Interviewer: The target is a tail assembly chaperone from Variovorax, possibly a single domain of it: MPKTKLGRPPESFDHTVKFIGLDGREDEIKVKFRYRTREEYAEFMDELFSAKKSEGAVAAGAEIKAAAKEGIDRDVEHIEGALLGWDFEDALDRVSIRLLANEVPAAIAAITDDYRVAITEGRVKN

The starting binder is a nanobody, numbered sequentially along its chain: QVQLVESGGGLVQAGGSLRLSCAASGYTNSIYLMGWFRQAPGKEREGVAAMNFYSDKPLYADSVKGRFTISRDKGKNTVYLQMDSLKPEDTATYYCAAFIPFGGGLLKEQWGQGTQVTVSS

The two are predicted to dock like this:
């Protein structure tokens, strides 16, 4: 009998994210991801990318090519929606997330890619 | 990288039907949205229909609701656009597009070559 119980998903799951640090060497950070079902993740992504447009993906694509400042703001929203914790010395808050996005964009990319893979393609081992 | 191959365009009389296909290859497990856009001469490209690959929910432009149906073959990473009750104003070049998250709050766009749909009155 499987141990998995349907209808009571966990609140979160832990993950170690690897990225290339500022010194050009592999670095890693332990995060606590917010659990989402695939449907909840689709809703999260729809809000993140499409809320301002009357048309579908074409309009969203055009806006995403816009200013870099909007990109960082979207990174902050993405990380706030994805993470419940991290093991950086800094507290997980908007100021620190913005600093990370501005100084180490590779970390943001790795975190958000790992989250997508974990949710959409199945569990990812910590 | 994702590559898109579309087919199915042609000439049809008003009231007729066509079915467009778009097959995706490459790293297709990362596709968030995939669908159809169209551009008539002298007009801006506009979204027609898209499939959300995370939720399997379709999206439609108001101008085509009830006449066009988008569907997906998950086994082949192919989307289809069934176009019924075609009108002359549906005449355009139809492009398949896929939108792929790649971190940093960005979507990559991949586009097909386009296929012509001409609806005669």
């Amino acid at each position: 009998m499987p141990k998995t119980k349907l209808g009571r998903p966990p609140e979160s799951f832990d993950h170690t994210v690897k990225f290339i640090g500022l010194d050009g060497r592999e670095d890693e950070i332990k995060v606590k991801f917010r659990y989402r079902t695939r449907e909840e993740y689709a809703e999260f992504m729809d809000e993140l990318f499409s809320a301002k447009k009357s048309e579908g993906a074409v309009a969203a694509g055009a806006e995403i090519k816009a200013a870099a400042k909007e990109g960082i703001d979207r990174d902050v929203e993405h990380i706030e929606g994805a993470l419940l914790g991290w093991d950086f010395e800094d507290a997980l808050d908007r100021v620190s997330i913005r600093l990370l996005a501005n100084e180490v964009p590779a970390a943001i990319a790795a975190i958000t890619d790992d989250y997508r893979v974990a949710i959409t393609e199945g569990r990812v081992k910590n | 990288q994702v590559q898109l191959v579309e087919s199915g365009g042609g000439l049809v009389q008003a009231g007729g039907s066509l079915r467009l296909s778009c097959a995706a290859s490459g790293y297709t497990n990362s596709i968030y949205l995939m669908g159809w856009f169209r551009q008539a001469p002298g007009k801006e490209r506009e979204g027609v229909a898209a499939m959300n690959f995370y939720s399997d929910k379709p999206l439609y432009a108001d101008s085509v609701k009830g006449r066009f149906t988008i569907s997906r073959d998950k086994g082949k990473n192919t989307v289809y656009l069934q176009m019924d009750s075609l009108k002359p104003e549906d005449t355009a070049t139809y492009y398949c597009a896929a939108f792929i998250p790649f971190g940093g709050g960005l979507l990559k766009e991949q586009w097909g070559q386009g296929t012509q749909v001409t609806v005669s009155s």

Where is the site?

Designer: Mostly on helices, around target residues 41–49, 59–78 and 108–121, with some loop residues included. Every structure and binding effect here is a computer prediction, not a measurement. Each round is compared with the parent sequence, the best design so far.

Interviewer: What does N52K do in CDR2?

Designer: It comes out ahead in the prediction and is kept. The starting nanobody has no reliable placement, whereas K52 now rests against target D46. A positive side chain plausibly suits this acidic spot.

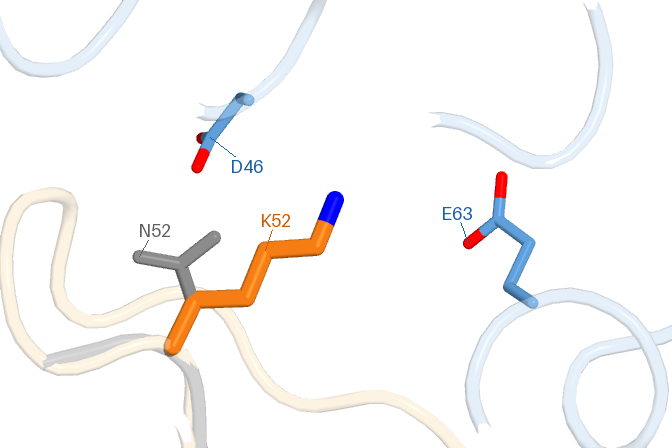
N52K near target D46 and E63, with the old binder overlaid on the new pose, the old side chain gray, the new one orange and target residues blue. Each close-up shows one of several predicted models, with close polar atoms joined by dashes; the text counts only contacts that most of the models share.

Interviewer: And L106N, in CDR3?

Designer: The prediction puts it ahead, so it joins the parent sequence. Leucine only grazes target F49 and G71, while asparagine lies against E70. A polar residue may be more comfortable beside that carboxylate.

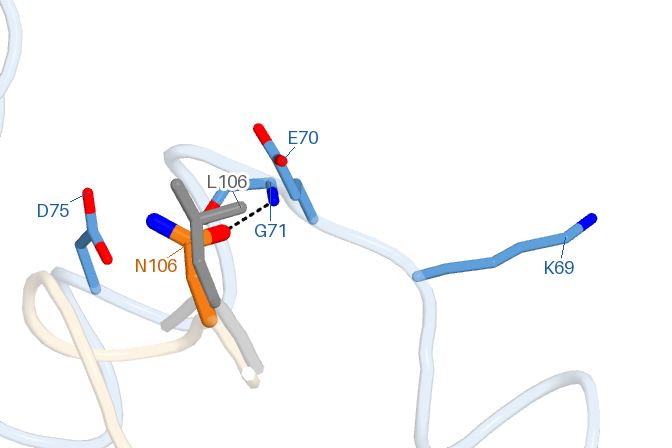
L106N with target K69, E70, G71 and D75.

Interviewer: What about P101L in the same loop?

Designer: That comes out ahead too and is carried forward. Proline brushes target M45 and R116; leucine settles against M45 and F49, probably covering this hydrophobic patch better. Binder N106 also gains a hydrogen bond to target D75.

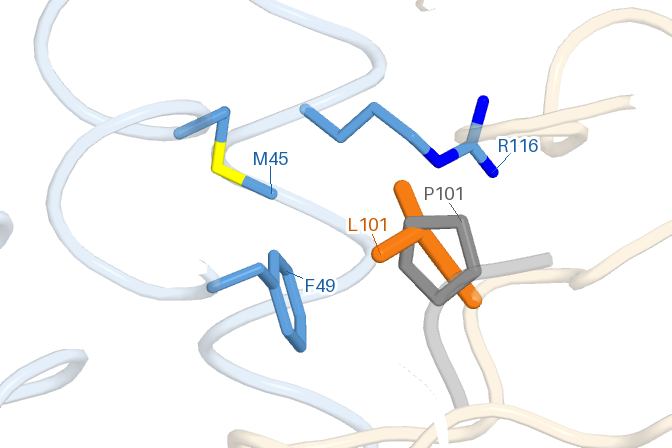
P101L with target M45, F49 and R116.

Interviewer: How does S55A fare in CDR2?

Designer: It falls far behind and is dropped. Serine hydrogen-bonds to target D46, but alanine has no hydroxyl and only skims A42. Binder Y27 and N106 lose hydrogen bonds as well. A new salt bridge from binder K52 to D46 apparently cannot compensate.

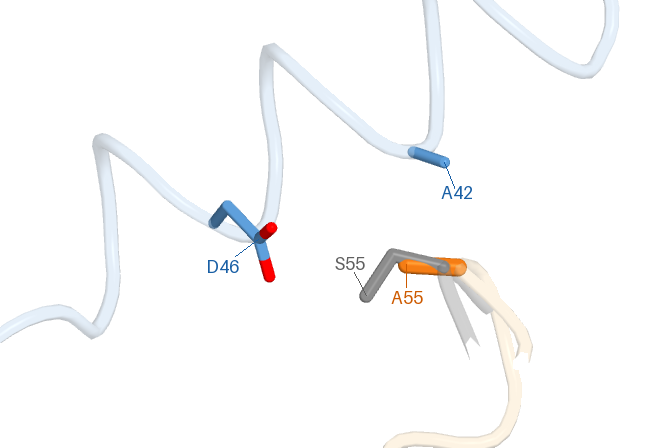
S55A with target A42 and D46.

Interviewer: And L107I, in CDR3?

Designer: Far behind in the prediction, so leucine stays. It nestles against target F49 and A67, and with isoleucine the nanobody has no dependable pose. The two are equal in size, which suggests that branching next to the backbone fits badly here.

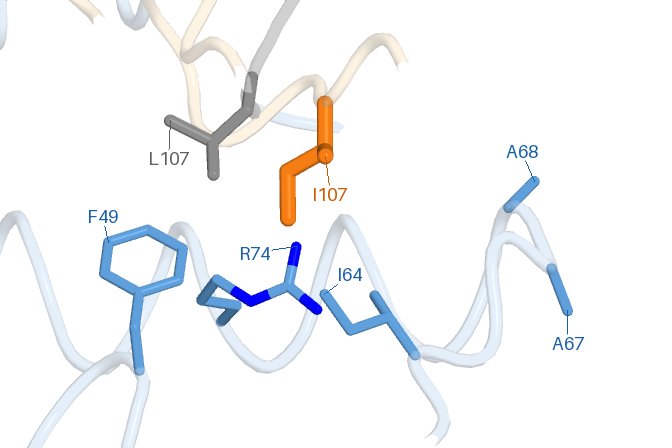
L107I with target F49, I64, A67, A68 and R74.

Interviewer: What happens with I100V, also in CDR3?

Designer: It comes out about level, and the parent sequence stands. Neither side chain touches the target consistently, so removing a carbon probably matters little.

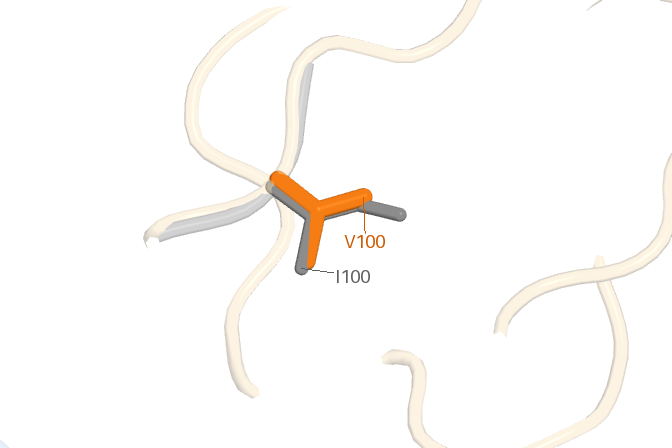
I100V, with no target residue near enough to draw.

Interviewer: What about Y32V in CDR1?

Designer: This round ends far behind, and tyrosine remains. Its ring lies against target M45 and F49 while its hydroxyl bonds to D46. Valine retains only F49, and binder N106 lets go of target D75. Tyrosine seems suited to a hydrophobic patch with an acidic edge.

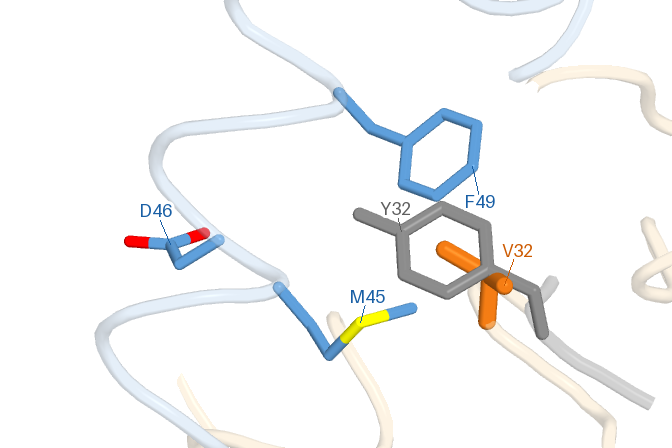
Y32V with target M45, D46 and F49.

Interviewer: Back in CDR3, how does G104T do?

Designer: It comes out behind and is set aside. The glycine backbone hydrogen-bonds to target H78 and T112; threonine gives that up and leans on target P105. The bonds from binder Y27 to target E121 and binder N106 to target D75 also disappear.

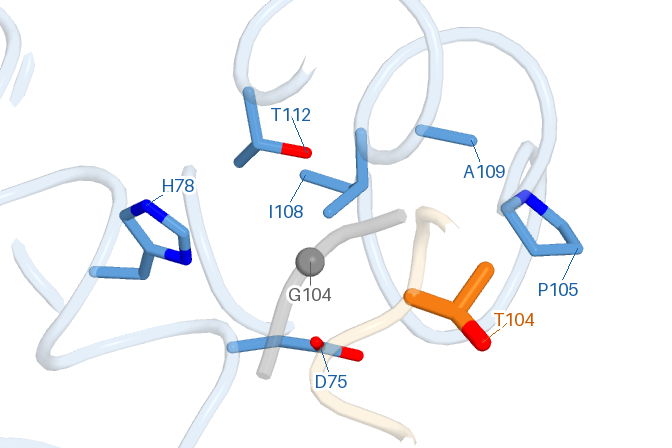
G104T with target H78, P105, T112 and their neighbors.

Interviewer: And G104Y?

Designer: Also behind, so glycine stays. Tyrosine likewise trades the backbone bonds for contact with target P105, and binder Y27 again loses its bond to target E121. Since such different side chains behave alike, I infer that the loop needs glycine's small size or flexibility to bring its backbone close.

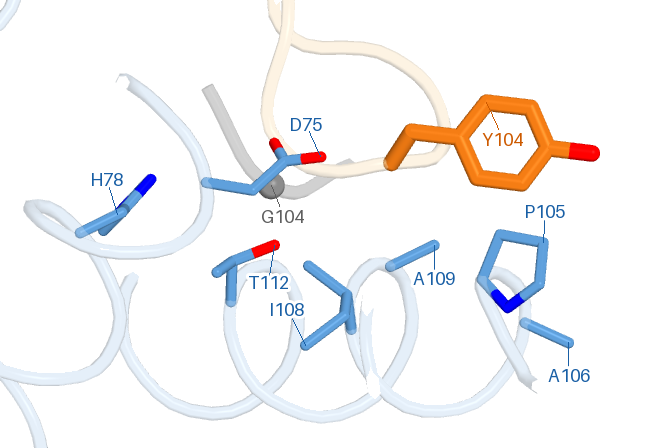
G104Y with target H78, P105, T112 and their neighbors.

Interviewer: What does G105D do next door?

Designer: The prediction leaves it far behind, and it is discarded. Glycine makes backbone hydrogen bonds to target R74 and D75. Aspartate touches both and bonds to H78, but brings negative charge close to D75, while binder G104 loses its bond to H78 and Y27 and N106 lose bonds too. Repulsion and crowding may outweigh the added contacts.

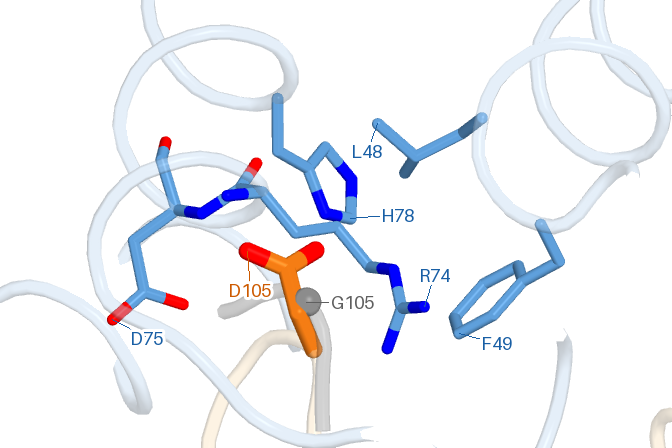
G105D with target L48, F49, R74, D75 and H78.

Interviewer: How about Y27F in CDR1?

Designer: Roughly a tie, so the parent sequence is unchanged. Tyrosine hydrogen-bonds to target R116 and E121, phenylalanine makes no lasting contact, and binder N29 also loses its bond to E121. Those bonds look dispensable, so losing them probably explains little of the earlier setbacks.

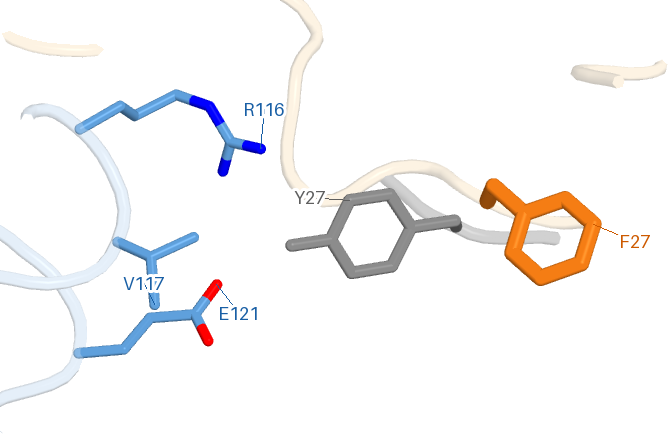
Y27F with target R116, V117 and E121.

Interviewer: What about A50D+I100V+F102Y, across CDR2 and CDR3?

Designer: Together they come out ahead in the prediction, and all are kept. A50 rests on target I64, whereas D50 hydrogen-bonds to the backbone of target G61. V100 still has no regular partner, and Y102 lightly touches target E70, where phenylalanine had no consistent contact.

Binder Y32 now reaches target I64, and the framework residue F37 moves from I64 to target G61 and K65. The Y27–E121 and N106–D75 bonds between binder and target are lost. I100V was level on its own, but no single swap can be credited.

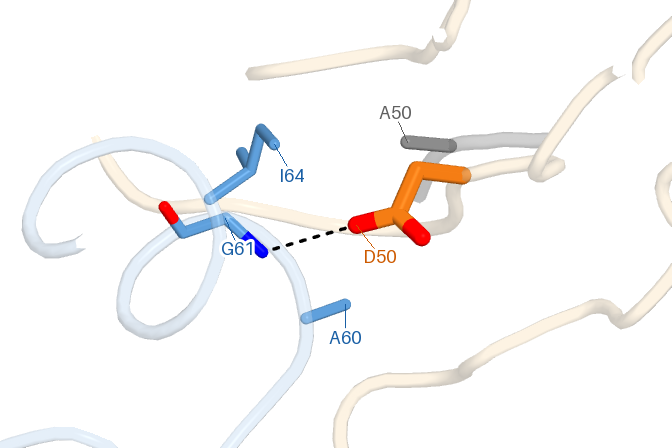
A50D with target A60, G61 and I64.

Interviewer: And S30W+L59I+F99Q, one in each CDR?

Designer: That set lands far behind and is dropped, with no trustworthy pose remaining. In the parent sequence, S30 grazes target R116, L59 sits on A60, and F99 covers I64, K65 and A68. Replacing that aromatic ring with a polar amide could be costly, but so could the bulky tryptophan or the reshaped side chain at 59.

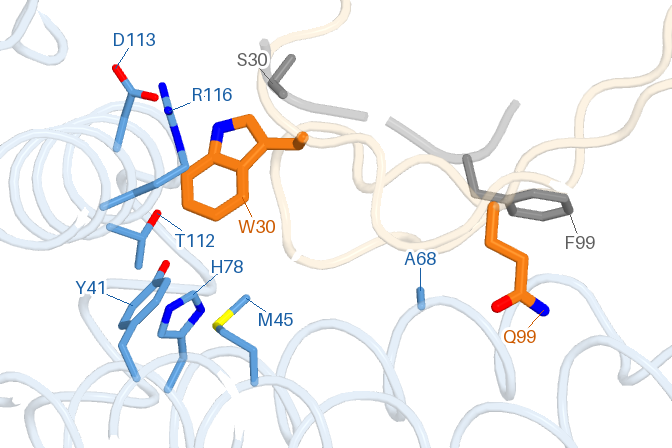
S30W and F99Q with target residues including M45, A68 and R116.

Interviewer: What does G105M do in CDR3?

Designer: It comes out behind, so glycine is retained. Methionine reaches target L48, F49 and R74 but forfeits the backbone bond to D75. Binder G104 again loses its bond to target H78, and binder F37 and F99 lose some packing. Both replacements at 105 disturb G104, suggesting that a side chain here displaces the loop even without a charge.

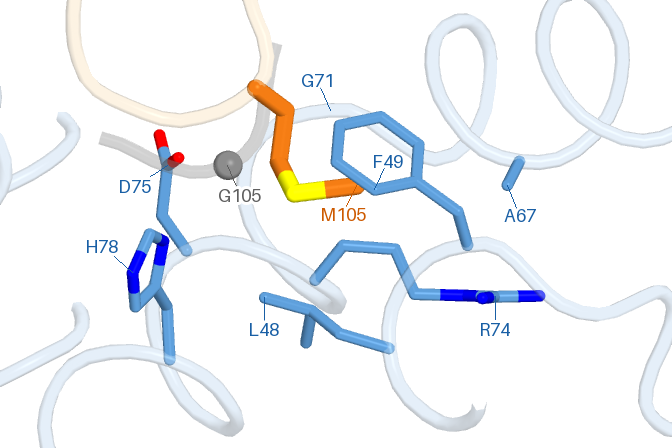
G105M with target L48, F49, R74, D75, H78 and their neighbors.

Interviewer: And Y32I in CDR1?

Designer: Far behind in the prediction, and not kept. Of tyrosine's target partners, M45, D46, F49 and I64, isoleucine holds only F49. The pose shifts: binder K52 and Y54 engage target D46, while binder D50 loses its bond to target G61. As with valine, hydrophobicity alone seems unable to replace tyrosine's reach and hydroxyl.

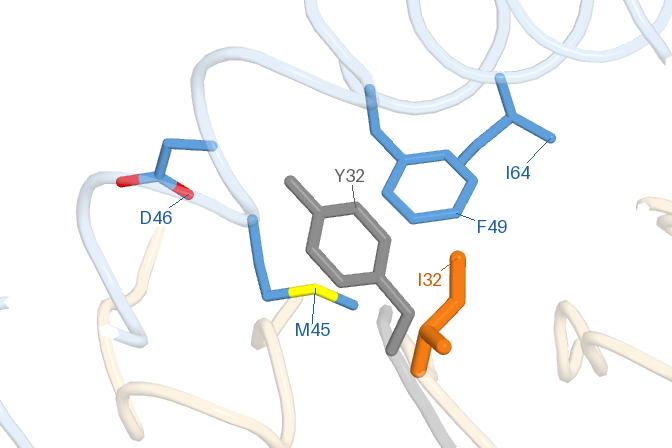
Y32I with target M45, D46, F49 and I64.

Interviewer: How does E109Q fare in CDR3?

Designer: The prediction places it behind, so glutamate stays. E109 forms a salt bridge with target K65, whereas neutral glutamine lies against A68. Binder D50 also loses its bond to target G61 and ends up near the like-charged E63. The salt bridge may help hold this side of the interface in place.

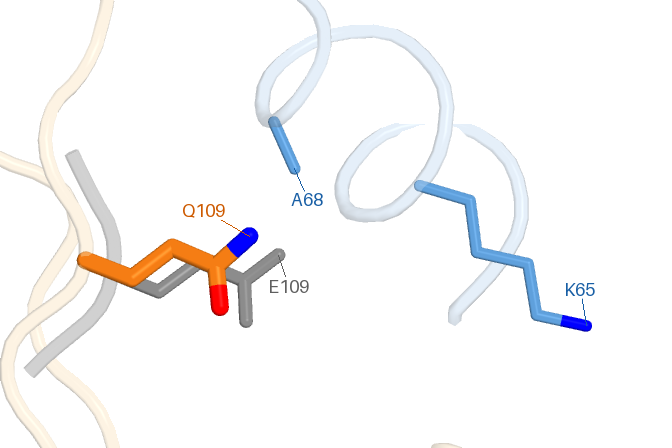
E109Q with target K65 and A68.

Interviewer: Which design is best overall?

Designer: The one carrying A50D+N52K+I100V+P101L+F102Y+L106N. It comes out far ahead of the start in the prediction, with a confidently modelled interface: QVQLVESGGGLVQAGGSLRLSCAASGYTNSIYLMGWFRQAPGKEREGVADMKFYSDKPLYADSVKGRFTISRDKGKNTVYLQMDSLKPEDTATYYCAAFVLYGGGNLKEQWGQGTQVTVSS

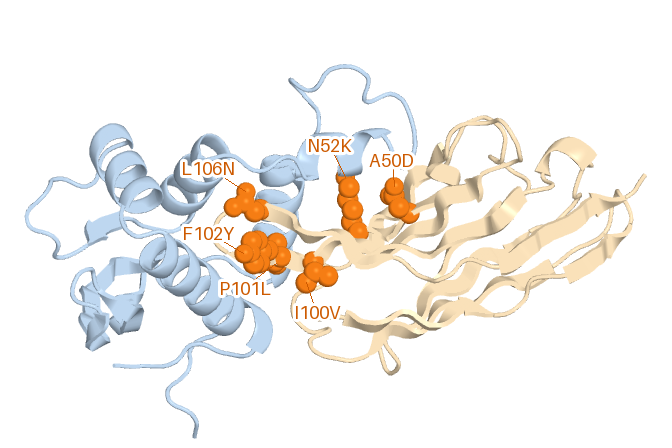
The final complex, with the target pale blue, the binder pale orange and side chains that differ from the start as orange spheres.

Interviewer: So what does this target want from a binder?

Designer: The predictions favor hydrophobic cover over target M45, F49, I64 and A68, shared among binder Y32, L101, L107 and F99. Tyrosine suits position 32, and leucine suits 101 and 107. Binder L33, F37, Y54 and L59 extend the packing.

Around that core, they favor matched polar partners: hydroxyls at binder 32 and 55 for target D46, lysine at 52, which finally pairs with target E63, and glutamate at 109 for target K65. Binder D50 and N106 bond to the target backbone at G61 and G71. Glycines at binder 104 and 105 let the loop's own backbone reach target H78, T112 and D75.

They disfavor the side chains tried at those glycines, especially an acid beside target D75, as well as shorter aliphatic residues at 32, isoleucine at 107, and removing the hydroxyl at 55 or the charge at 109. Binder positions 27 and 100 appear to tolerate conservative swaps.